Biochemist: What are we starting from?

The target, nitrogen regulatory protein P-II from Sphingomonadales: MIETTPRERIEVLVDAPLAPRLADMAEAAGITGHTLIRTESGRGRHGDWSEDLISGATAKYIFLTIANPDRAETFLQMIAPLLDSHGLVVLRSTVDVIRPERF

The starting minibinder: MSVEERGEEMIKKVDKILGDHLEAILKYKNDPKKWREKKKELLKKYRKGLKEIRKIIEEVKKKSDDKELLIKLFEYAEAAEKDIKEIEEQLAQ

Backbone model:
């Protein structure tokens, strides 16, 4: 039997130059790790994006982290003012993790 | 200084403006008068940075084969452009 532990999974869709700033904020919230997933393309309310549109649109990343509820809440409160100003798309879900020592 | 080094230096300059912008949003969220003043200051920085990074983009296109650098320069220029437009809209209200 594989034991699991619930944690908070946070995903933030963000312009590529701002992704390092989200990493800094997550670290300040006590979150020790993250993954940046570069998106190939997409469509949002304000238009399309693609990694191959070098002169037309900024590439977007999904900033992915998994953290305990307290750290997740701290991080979400830190980025809340940016939701309107920078159009962040933020998802939160509860997930079960295997080997949770660092989440 | 090589064109590539000037390109990387310009990326750092625009990245600093992006960081200052995010810090100001967090710092002045409850002080609309100071936030409006800070937006005007940021707008000046962004406009100068966008003008400079566009010049270095043209130099890198002509003098360098470093495609990764060129892509990064475009990404930062686009980010500055979006923030200028957003700040201009906010100041017009």
């Amino acid at each position: 039997m594989i034991e699991t532990t619930p944690r908070e999974r946070i995903e933030v869709l963000v312009d590529a130059p701002l992704a390092p700033r989200l990493a800094d904020m997550a670290e300040a919230a006590g979150i020790t790790g993250h993954t940046l997933i570069r998106t190939e393309s997409g469509r949002g309310r304000h238009g399309d994006w693609s990694e191959d549109l070098i002169s037309g649109a900024t590439a977007k990343y999904i900033f992915l982290t998994i953290a305990n509820p307290d750290r997740a809440e701290t991080f979400l409160q830190m980025i809340a003012p940016l939701l309107d100003s920078h159009g962040l798309v933020v998802l939160r879900s509860t997930v079960d993790v295997i080997r949770p020592e660092r989440f | 200084m090589s064109v590539e080094e000037r390109g990387e230096e310009m990326i750092k300059k625009v990245d600093k403006i992006l960081g200052d912008h995010l810090e100001a949003i967090l710092k002045y969220k409850n002080d609309p008068k100071k936030w409006r003043e800070k937006k005007k200051e940021l707008l000046k920085k962004y406009r100068k940075g966008l003008k400079e990074i566009r010049k270095i983009i043209e130099e890198v296109k002509k003098k360098s084969d470093d495609k990764e650098l060129l892509i990064k320069l475009f990404e930062y220029a686009e980010a500055a452009e979006k923030d200028i437009k957003e700040i201009e809209e906010q100041l017009a209200q």

Structural biologist: The binder's first helix lies against target Arg21, Pro81 and Leu82, while its third runs past target Pro17 and the loop around Ser55. All structures and outcomes here are computed, and none has been confirmed by experiment.

Biochemist: What does p.Glu78Pro + p.Glu86Ile do to the binder?

Structural biologist: It is predicted to improve binding, and becomes the template. Pro78 keeps glutamate's contacts with target Ala57 and Thr58 and adds Gly56. Glu86 only grazed target Ser85, whereas Ile86 packs against it and His46. Nonpolar packing may help, but neither swap can be credited alone.

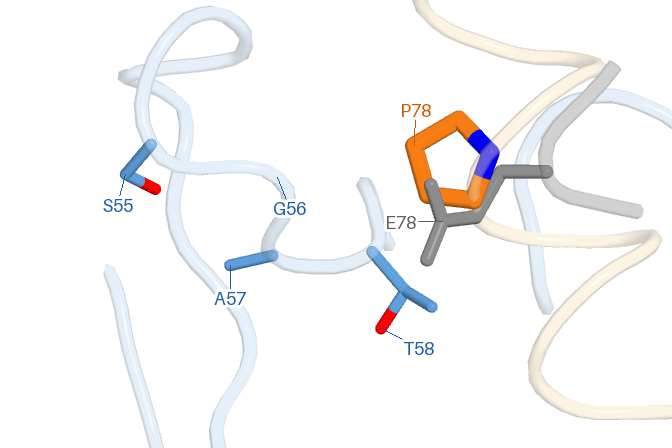
The p.Glu78Pro swap beside target Gly56, Ala57 and Thr58, with the old side chain gray, the new one orange and target residues blue. In every panel, a dashed line is a polar contact in that particular model; the description keeps to bonds found in a majority of the models.

Biochemist: And p.Leu22Ile, in the first helix?

Structural biologist: Predicted binding is essentially unchanged, so Leu22 stays. Isoleucine keeps target Leu82 but loses Arg21 and His86, suggesting those contacts are dispensable here.

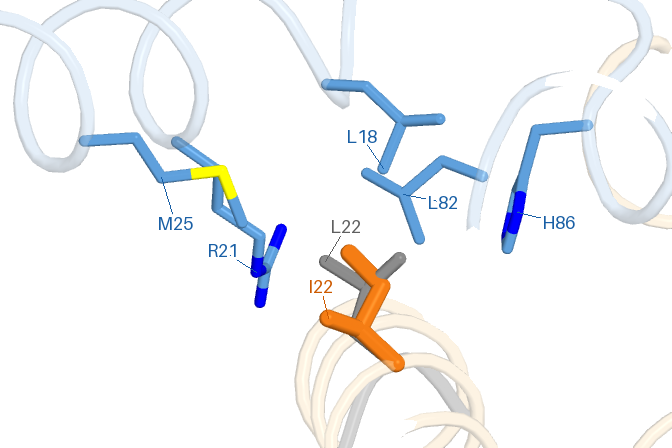
The p.Leu22Ile swap near target Arg21, Leu82 and His86.

Biochemist: What about p.Leu18Glu?

Structural biologist: Predicted binding is greatly reduced, with no reliable pose. Binder Leu18 only brushes target Pro17, Leu18 and Arg21, but that largely nonpolar patch may not accept a charge.

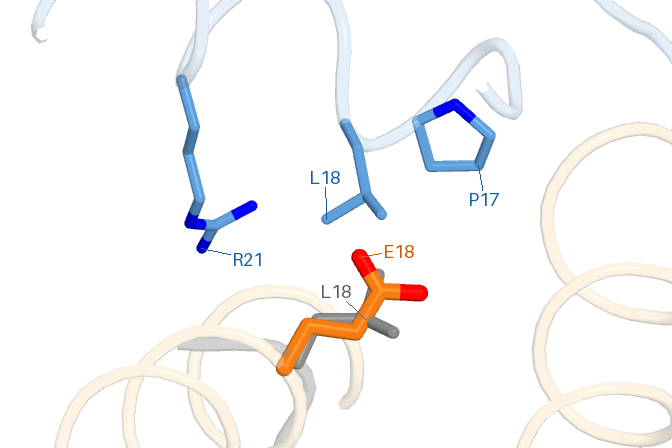
The p.Leu18Glu swap, overlaid on the earlier pose, near target Pro17, Leu18 and Arg21.

Biochemist: How does p.Leu18Ala + p.Ile25Arg fare?

Structural biologist: It is predicted to impair binding severely, and the placement becomes uncertain. It shortens binder Leu18 and puts a long, charged chain where Ile25 met target Pro81 and Ser85. Either could be responsible.

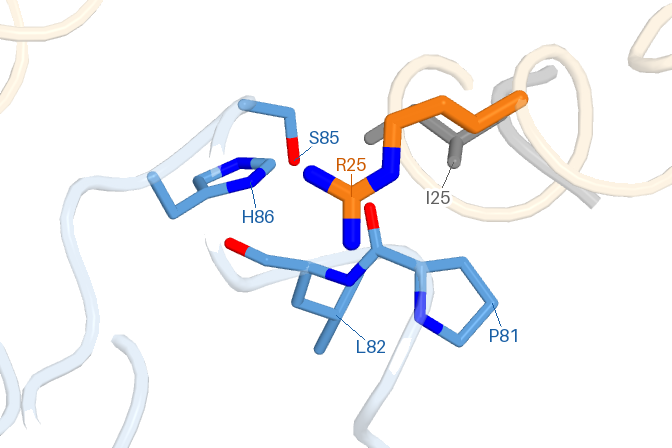
The p.Ile25Arg swap, overlaid on the earlier pose, near target Pro81 and Ser85.

Biochemist: And p.His21Gln + p.Glu75Arg?

Structural biologist: Predicted binding is about the same, and the template stands. Gln21 still touches target His86 but loses histidine's hydrogen bond. Arg75 keeps target Ala16 and gains a salt bridge to Glu51 and a hydrogen bond to Tyr61, but approaches the like-charged Arg38. Gains and losses may cancel.

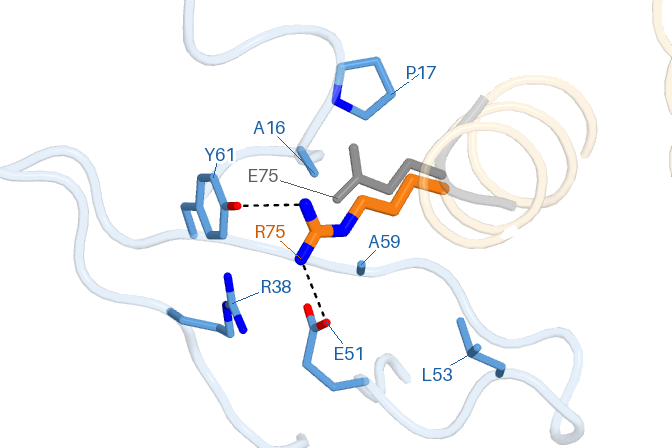
The p.Glu75Arg swap among target Ala16, Arg38, Glu51 and Tyr61.

Biochemist: What happens with p.Ile25Ala?

Structural biologist: Predicted binding is greatly improved, making this the template. Ile25 pressed against target Pro81 and Ser85, which alanine merely skims. Binder His21 now hydrogen-bonds to the target Ser85 backbone, and binder Leu26 and Lys29 reach target Met25 and Pro81, respectively. Less bulk probably lets the helix settle.

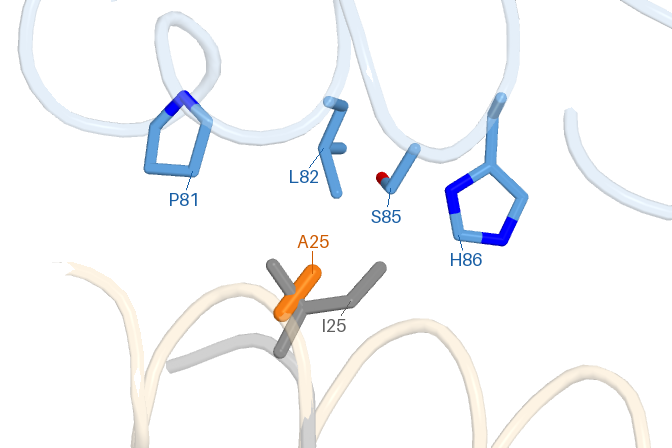
The p.Ile25Ala swap facing target Pro81, Leu82 and Ser85.

Biochemist: What of p.Glu75Lys, in the third helix?

Structural biologist: It is predicted to improve binding and is carried forward. Lysine keeps target Ala16 and loses Pro17, while binder Ile71 and Phe74 trade target Leu53 for Ala57 and Asp52, respectively. That repacking may help, though no new salt bridge explains the gain.

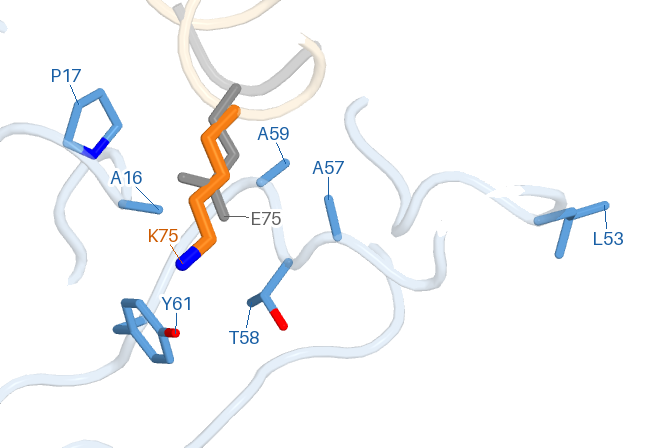
The p.Glu75Lys swap near target Ala16, Pro17 and Leu53.

Biochemist: How about p.Leu22Phe?

Structural biologist: Predicted binding is reduced. The ring retains target Arg21 and Leu82 and adds Met25 and His86. Since isoleucine was tolerated with fewer contacts, fit may matter more here than reach.

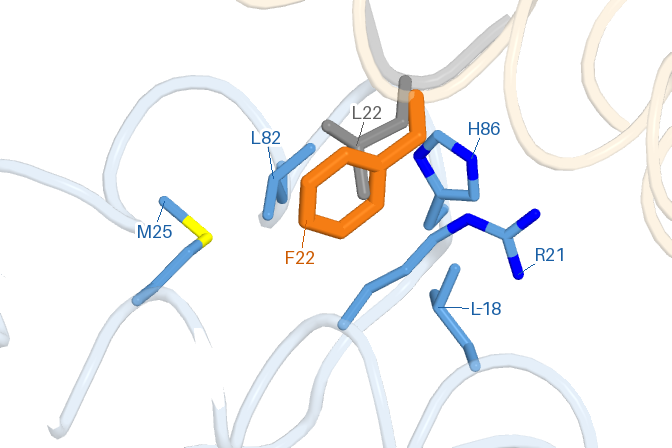
The p.Leu22Phe swap among target Arg21, Met25, Leu82 and His86.

Biochemist: And p.Asp15Ile?

Structural biologist: That is predicted to impair binding sharply, leaving no dependable pose. Binder Asp15 holds target Arg21 through a salt bridge and a backbone hydrogen bond. Isoleucine cannot pair with that charge, so an anchor is probably lost.

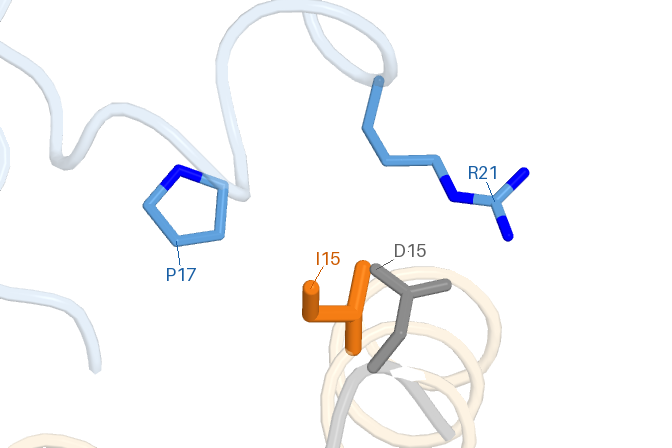
The p.Asp15Ile swap beside target Pro17 and Arg21.

Biochemist: What does p.Lys82Gln + p.Ile86Glu give?

Structural biologist: Predicted binding is greatly reduced, and the pose is unresolved. Lys82 paired with target Asp15 and bonded to the His86 backbone, while Ile86 lay against target His46, Ser85 and His86. Losing the charge, the packing or both could explain it.

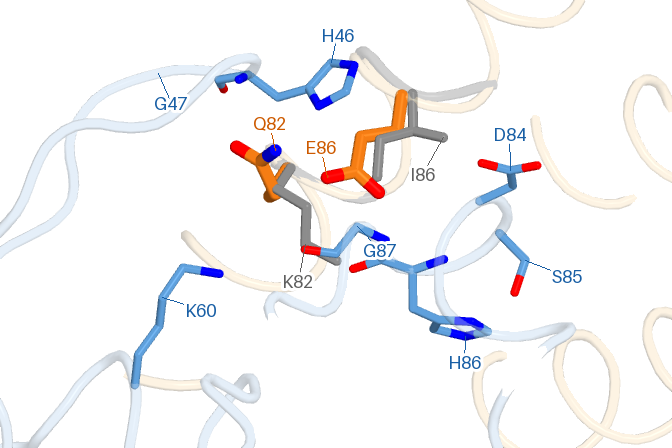
The p.Lys82Gln and p.Ile86Glu swaps, overlaid on the earlier pose, near target His46, Lys60, Ser85 and His86.

Biochemist: And p.Ala25Phe + p.Lys75Glu?

Structural biologist: The pair is predicted to impair binding greatly. Phe25 presses on target Pro81, Leu82 and Ser85, which alanine skimmed, and binder Leu22 loses target Arg21. Glu75 keeps target Ala16 but undoes an earlier gain. Bulk at 25 probably adds to that cost.

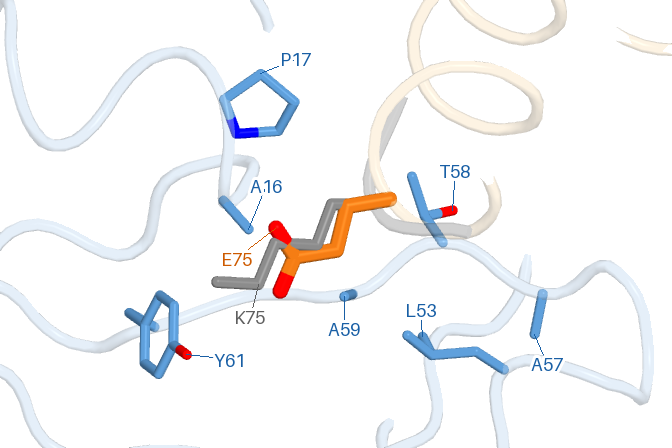
The p.Lys75Glu swap near target Ala16, Leu53 and Ala57.

Biochemist: What about p.Gln90Arg, near the binder's end?

Structural biologist: Predicted binding is reduced drastically, without a trustworthy pose. Gln90 hydrogen-bonds to the target Asp84 backbone. Arginine may be too long for that bond, or be repelled by target Arg45.

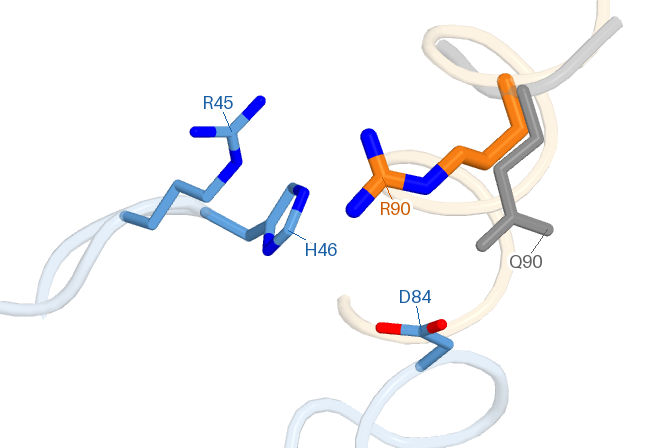
The p.Gln90Arg swap, overlaid on the earlier pose, near target Arg45 and Asp84.

Biochemist: How does p.Phe74Leu compare?

Structural biologist: It is predicted to impair binding markedly. Phe74 spans target Asp52 and Ser55, whereas leucine keeps only Ser55, and binder Ile71 loses target Ala57. Packing against this loop seems sensitive to shape.

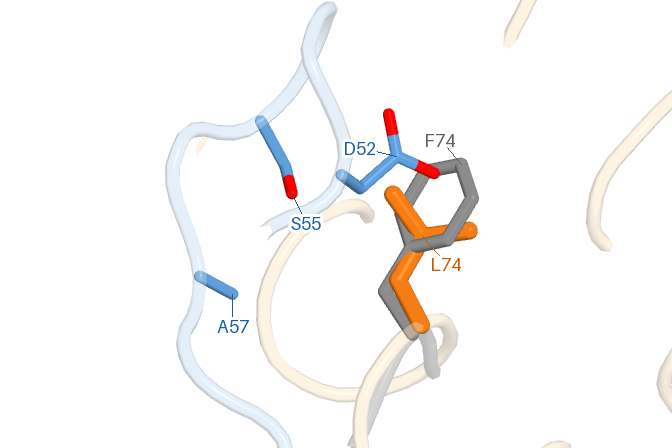
The p.Phe74Leu swap beside target Asp52, Ser55 and Ala57.

Biochemist: And p.Leu18Ala by itself?

Structural biologist: Predicted binding is greatly reduced, with no convincing placement. Binder Leu18 rests on target Pro17 in this template. Together with the glutamate result, this suggests a need for nonpolar bulk, perhaps also for the binder's own fold.

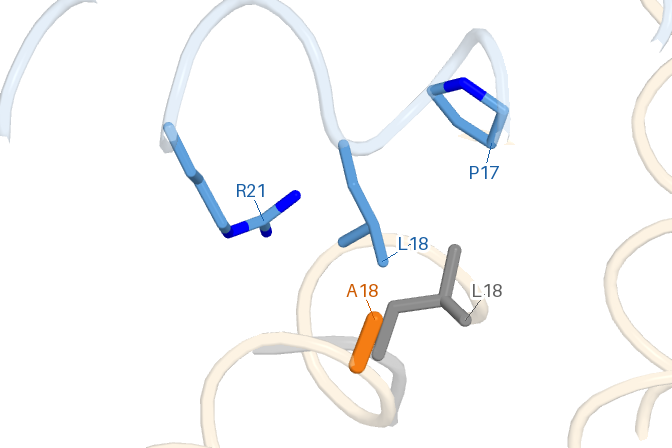
The p.Leu18Ala swap, overlaid on the earlier pose, near target Pro17, Leu18 and Arg21.

Biochemist: What does p.Ala79Val do?

Structural biologist: It is predicted to impair binding. Valine touches target Asp15 and Pro17 as alanine did, but binder Leu18 loses target Pro17. The branched side chain may crowd a tight spot.

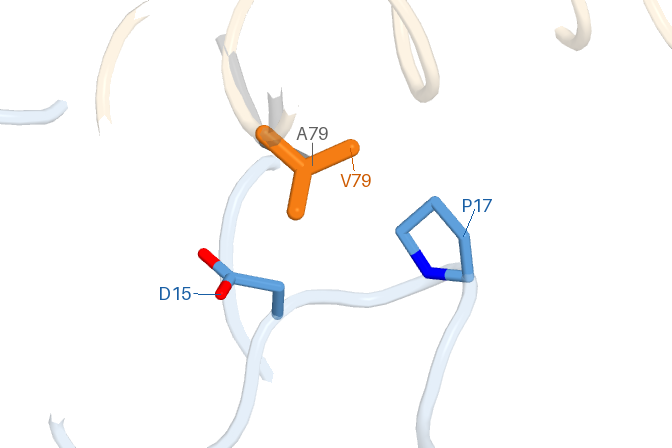
The p.Ala79Val swap against target Asp15 and Pro17.

Biochemist: And p.Phe74Val + p.Lys75Glu?

Structural biologist: Predicted binding is reduced. Val74 leaves target Asp52 and Ser55 for Leu53, while Glu75 stays on target Ala16. Restoring glutamate could account for the decline, and the contacts don't explain why it is milder than with Leu74.

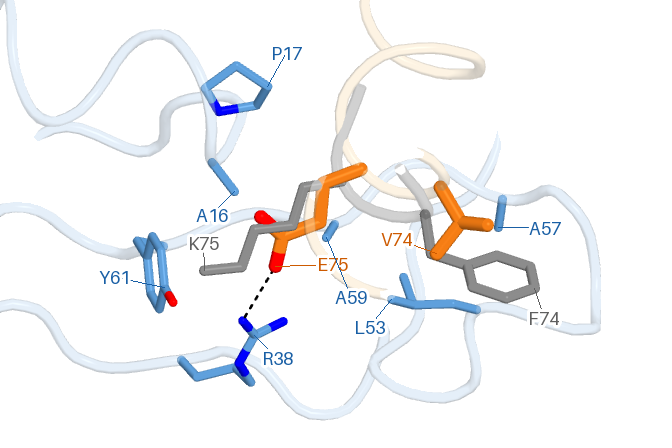
The p.Lys75Glu swap of this mutant near target Ala16, Leu53 and Ala57.

Biochemist: What happens with p.Glu89Leu?

Structural biologist: Predicted binding is strongly reduced. Glu89 forms a salt bridge with target Arg45 and a hydrogen bond with His46. Leucine only grazes His46 and the binder shifts, suggesting that those polar links hold this end in place.

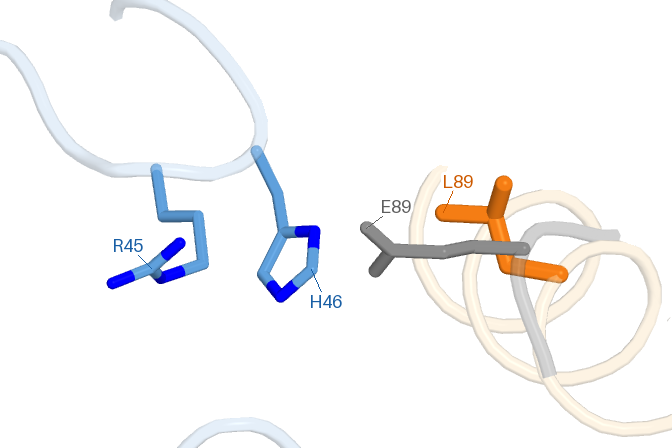
The p.Glu89Leu swap beside target Arg45 and His46.

Biochemist: How about p.Gly19Leu + p.Lys75Glu?

Structural biologist: This mutant is predicted to impair binding. Leu19 leans on target Arg21, which glycine hardly reached, but binder Asp15 loses its backbone hydrogen bond there. Glu75 regains target Pro17 alongside Ala16. That reversal alone might explain the loss, so leucine's effect is unclear.

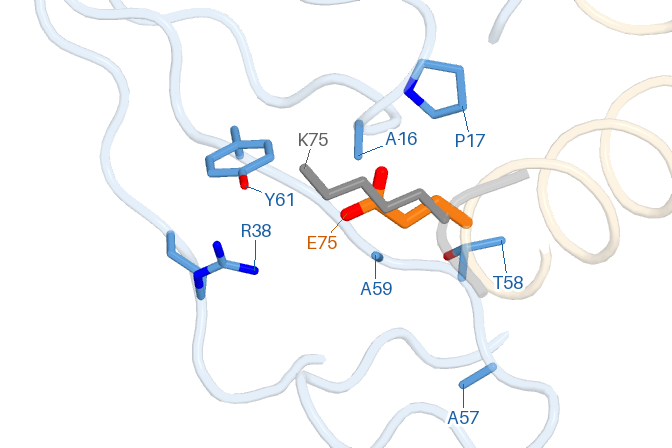
The p.Lys75Glu swap of this mutant near target Ala16 and Pro17.

Biochemist: And p.Pro78Ile?

Structural biologist: Predicted binding is reduced. Isoleucine packs against target Ala59, which proline only brushes, but binder Glu89 loses its salt bridge to target Arg45. The swap may alter how the third helix lies.

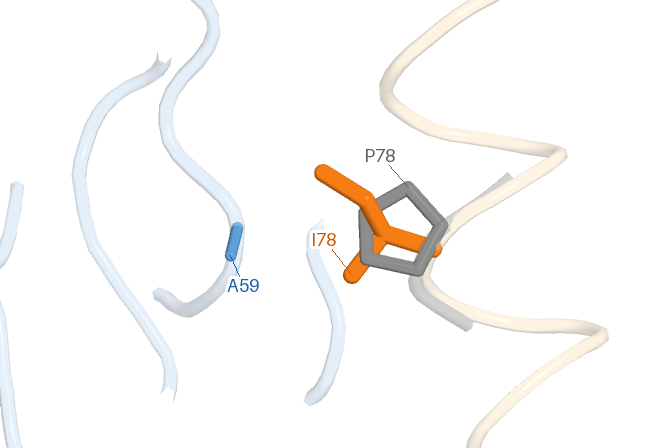
The p.Pro78Ile swap beside target Ala59.

Biochemist: Which design comes out best?

Structural biologist: The template carrying p.Ile25Ala + p.Glu75Lys + p.Pro78 in place of glutamate + p.Glu86Ile. Its predicted binding is greatly improved over the start, and its interface is confidently modelled.

Its sequence: MSVEERGEEMIKKVDKILGDHLEAALKYKNDPKKWREKKKELLKKYRKGLKEIRKIIEEVKKKSDDKELLIKLFKYAPAAEKDIKIIEEQLAQ

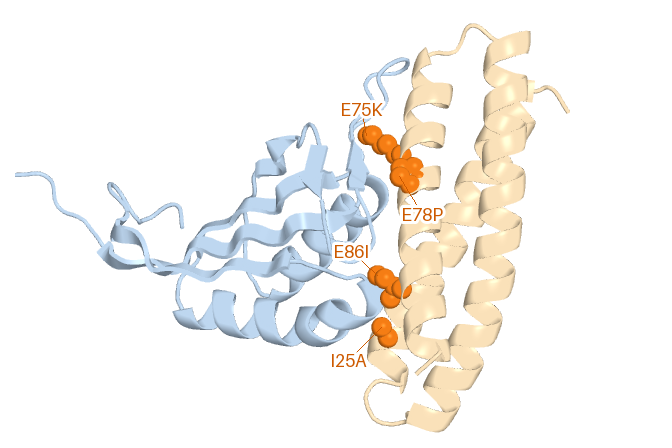
The whole final complex, with the target pale blue, the binder pale orange and side chains that differ from the start as orange spheres.

Biochemist: So what does this target want from a binder?

Structural biologist: The predictions favor polar anchors around closely fitted packing. Binder Asp15 and Glu89 supply acids for target Arg21 and Arg45, and Gln90 bonds to the target Asp84 backbone. Binder Lys82 meets target Asp15 and Ile86 meets target His46 and Ser85, though the evidence for each comes from paired swaps.

On the binder, they also favor leucine at 18 by target Pro17, leucine or isoleucine at 22 by target Leu82, and phenylalanine at 74 against the target's Asp52 loop. Lysine is preferred to glutamate at 75, proline to isoleucine at 78, and small alanines at 25 and 79. Avoid replacing the acidic anchors with hydrophobic residues, shrinking or charging position 18, placing arginine at 90, or adding bulk at 22, 25 and 79, where more contact need not mean better predicted binding.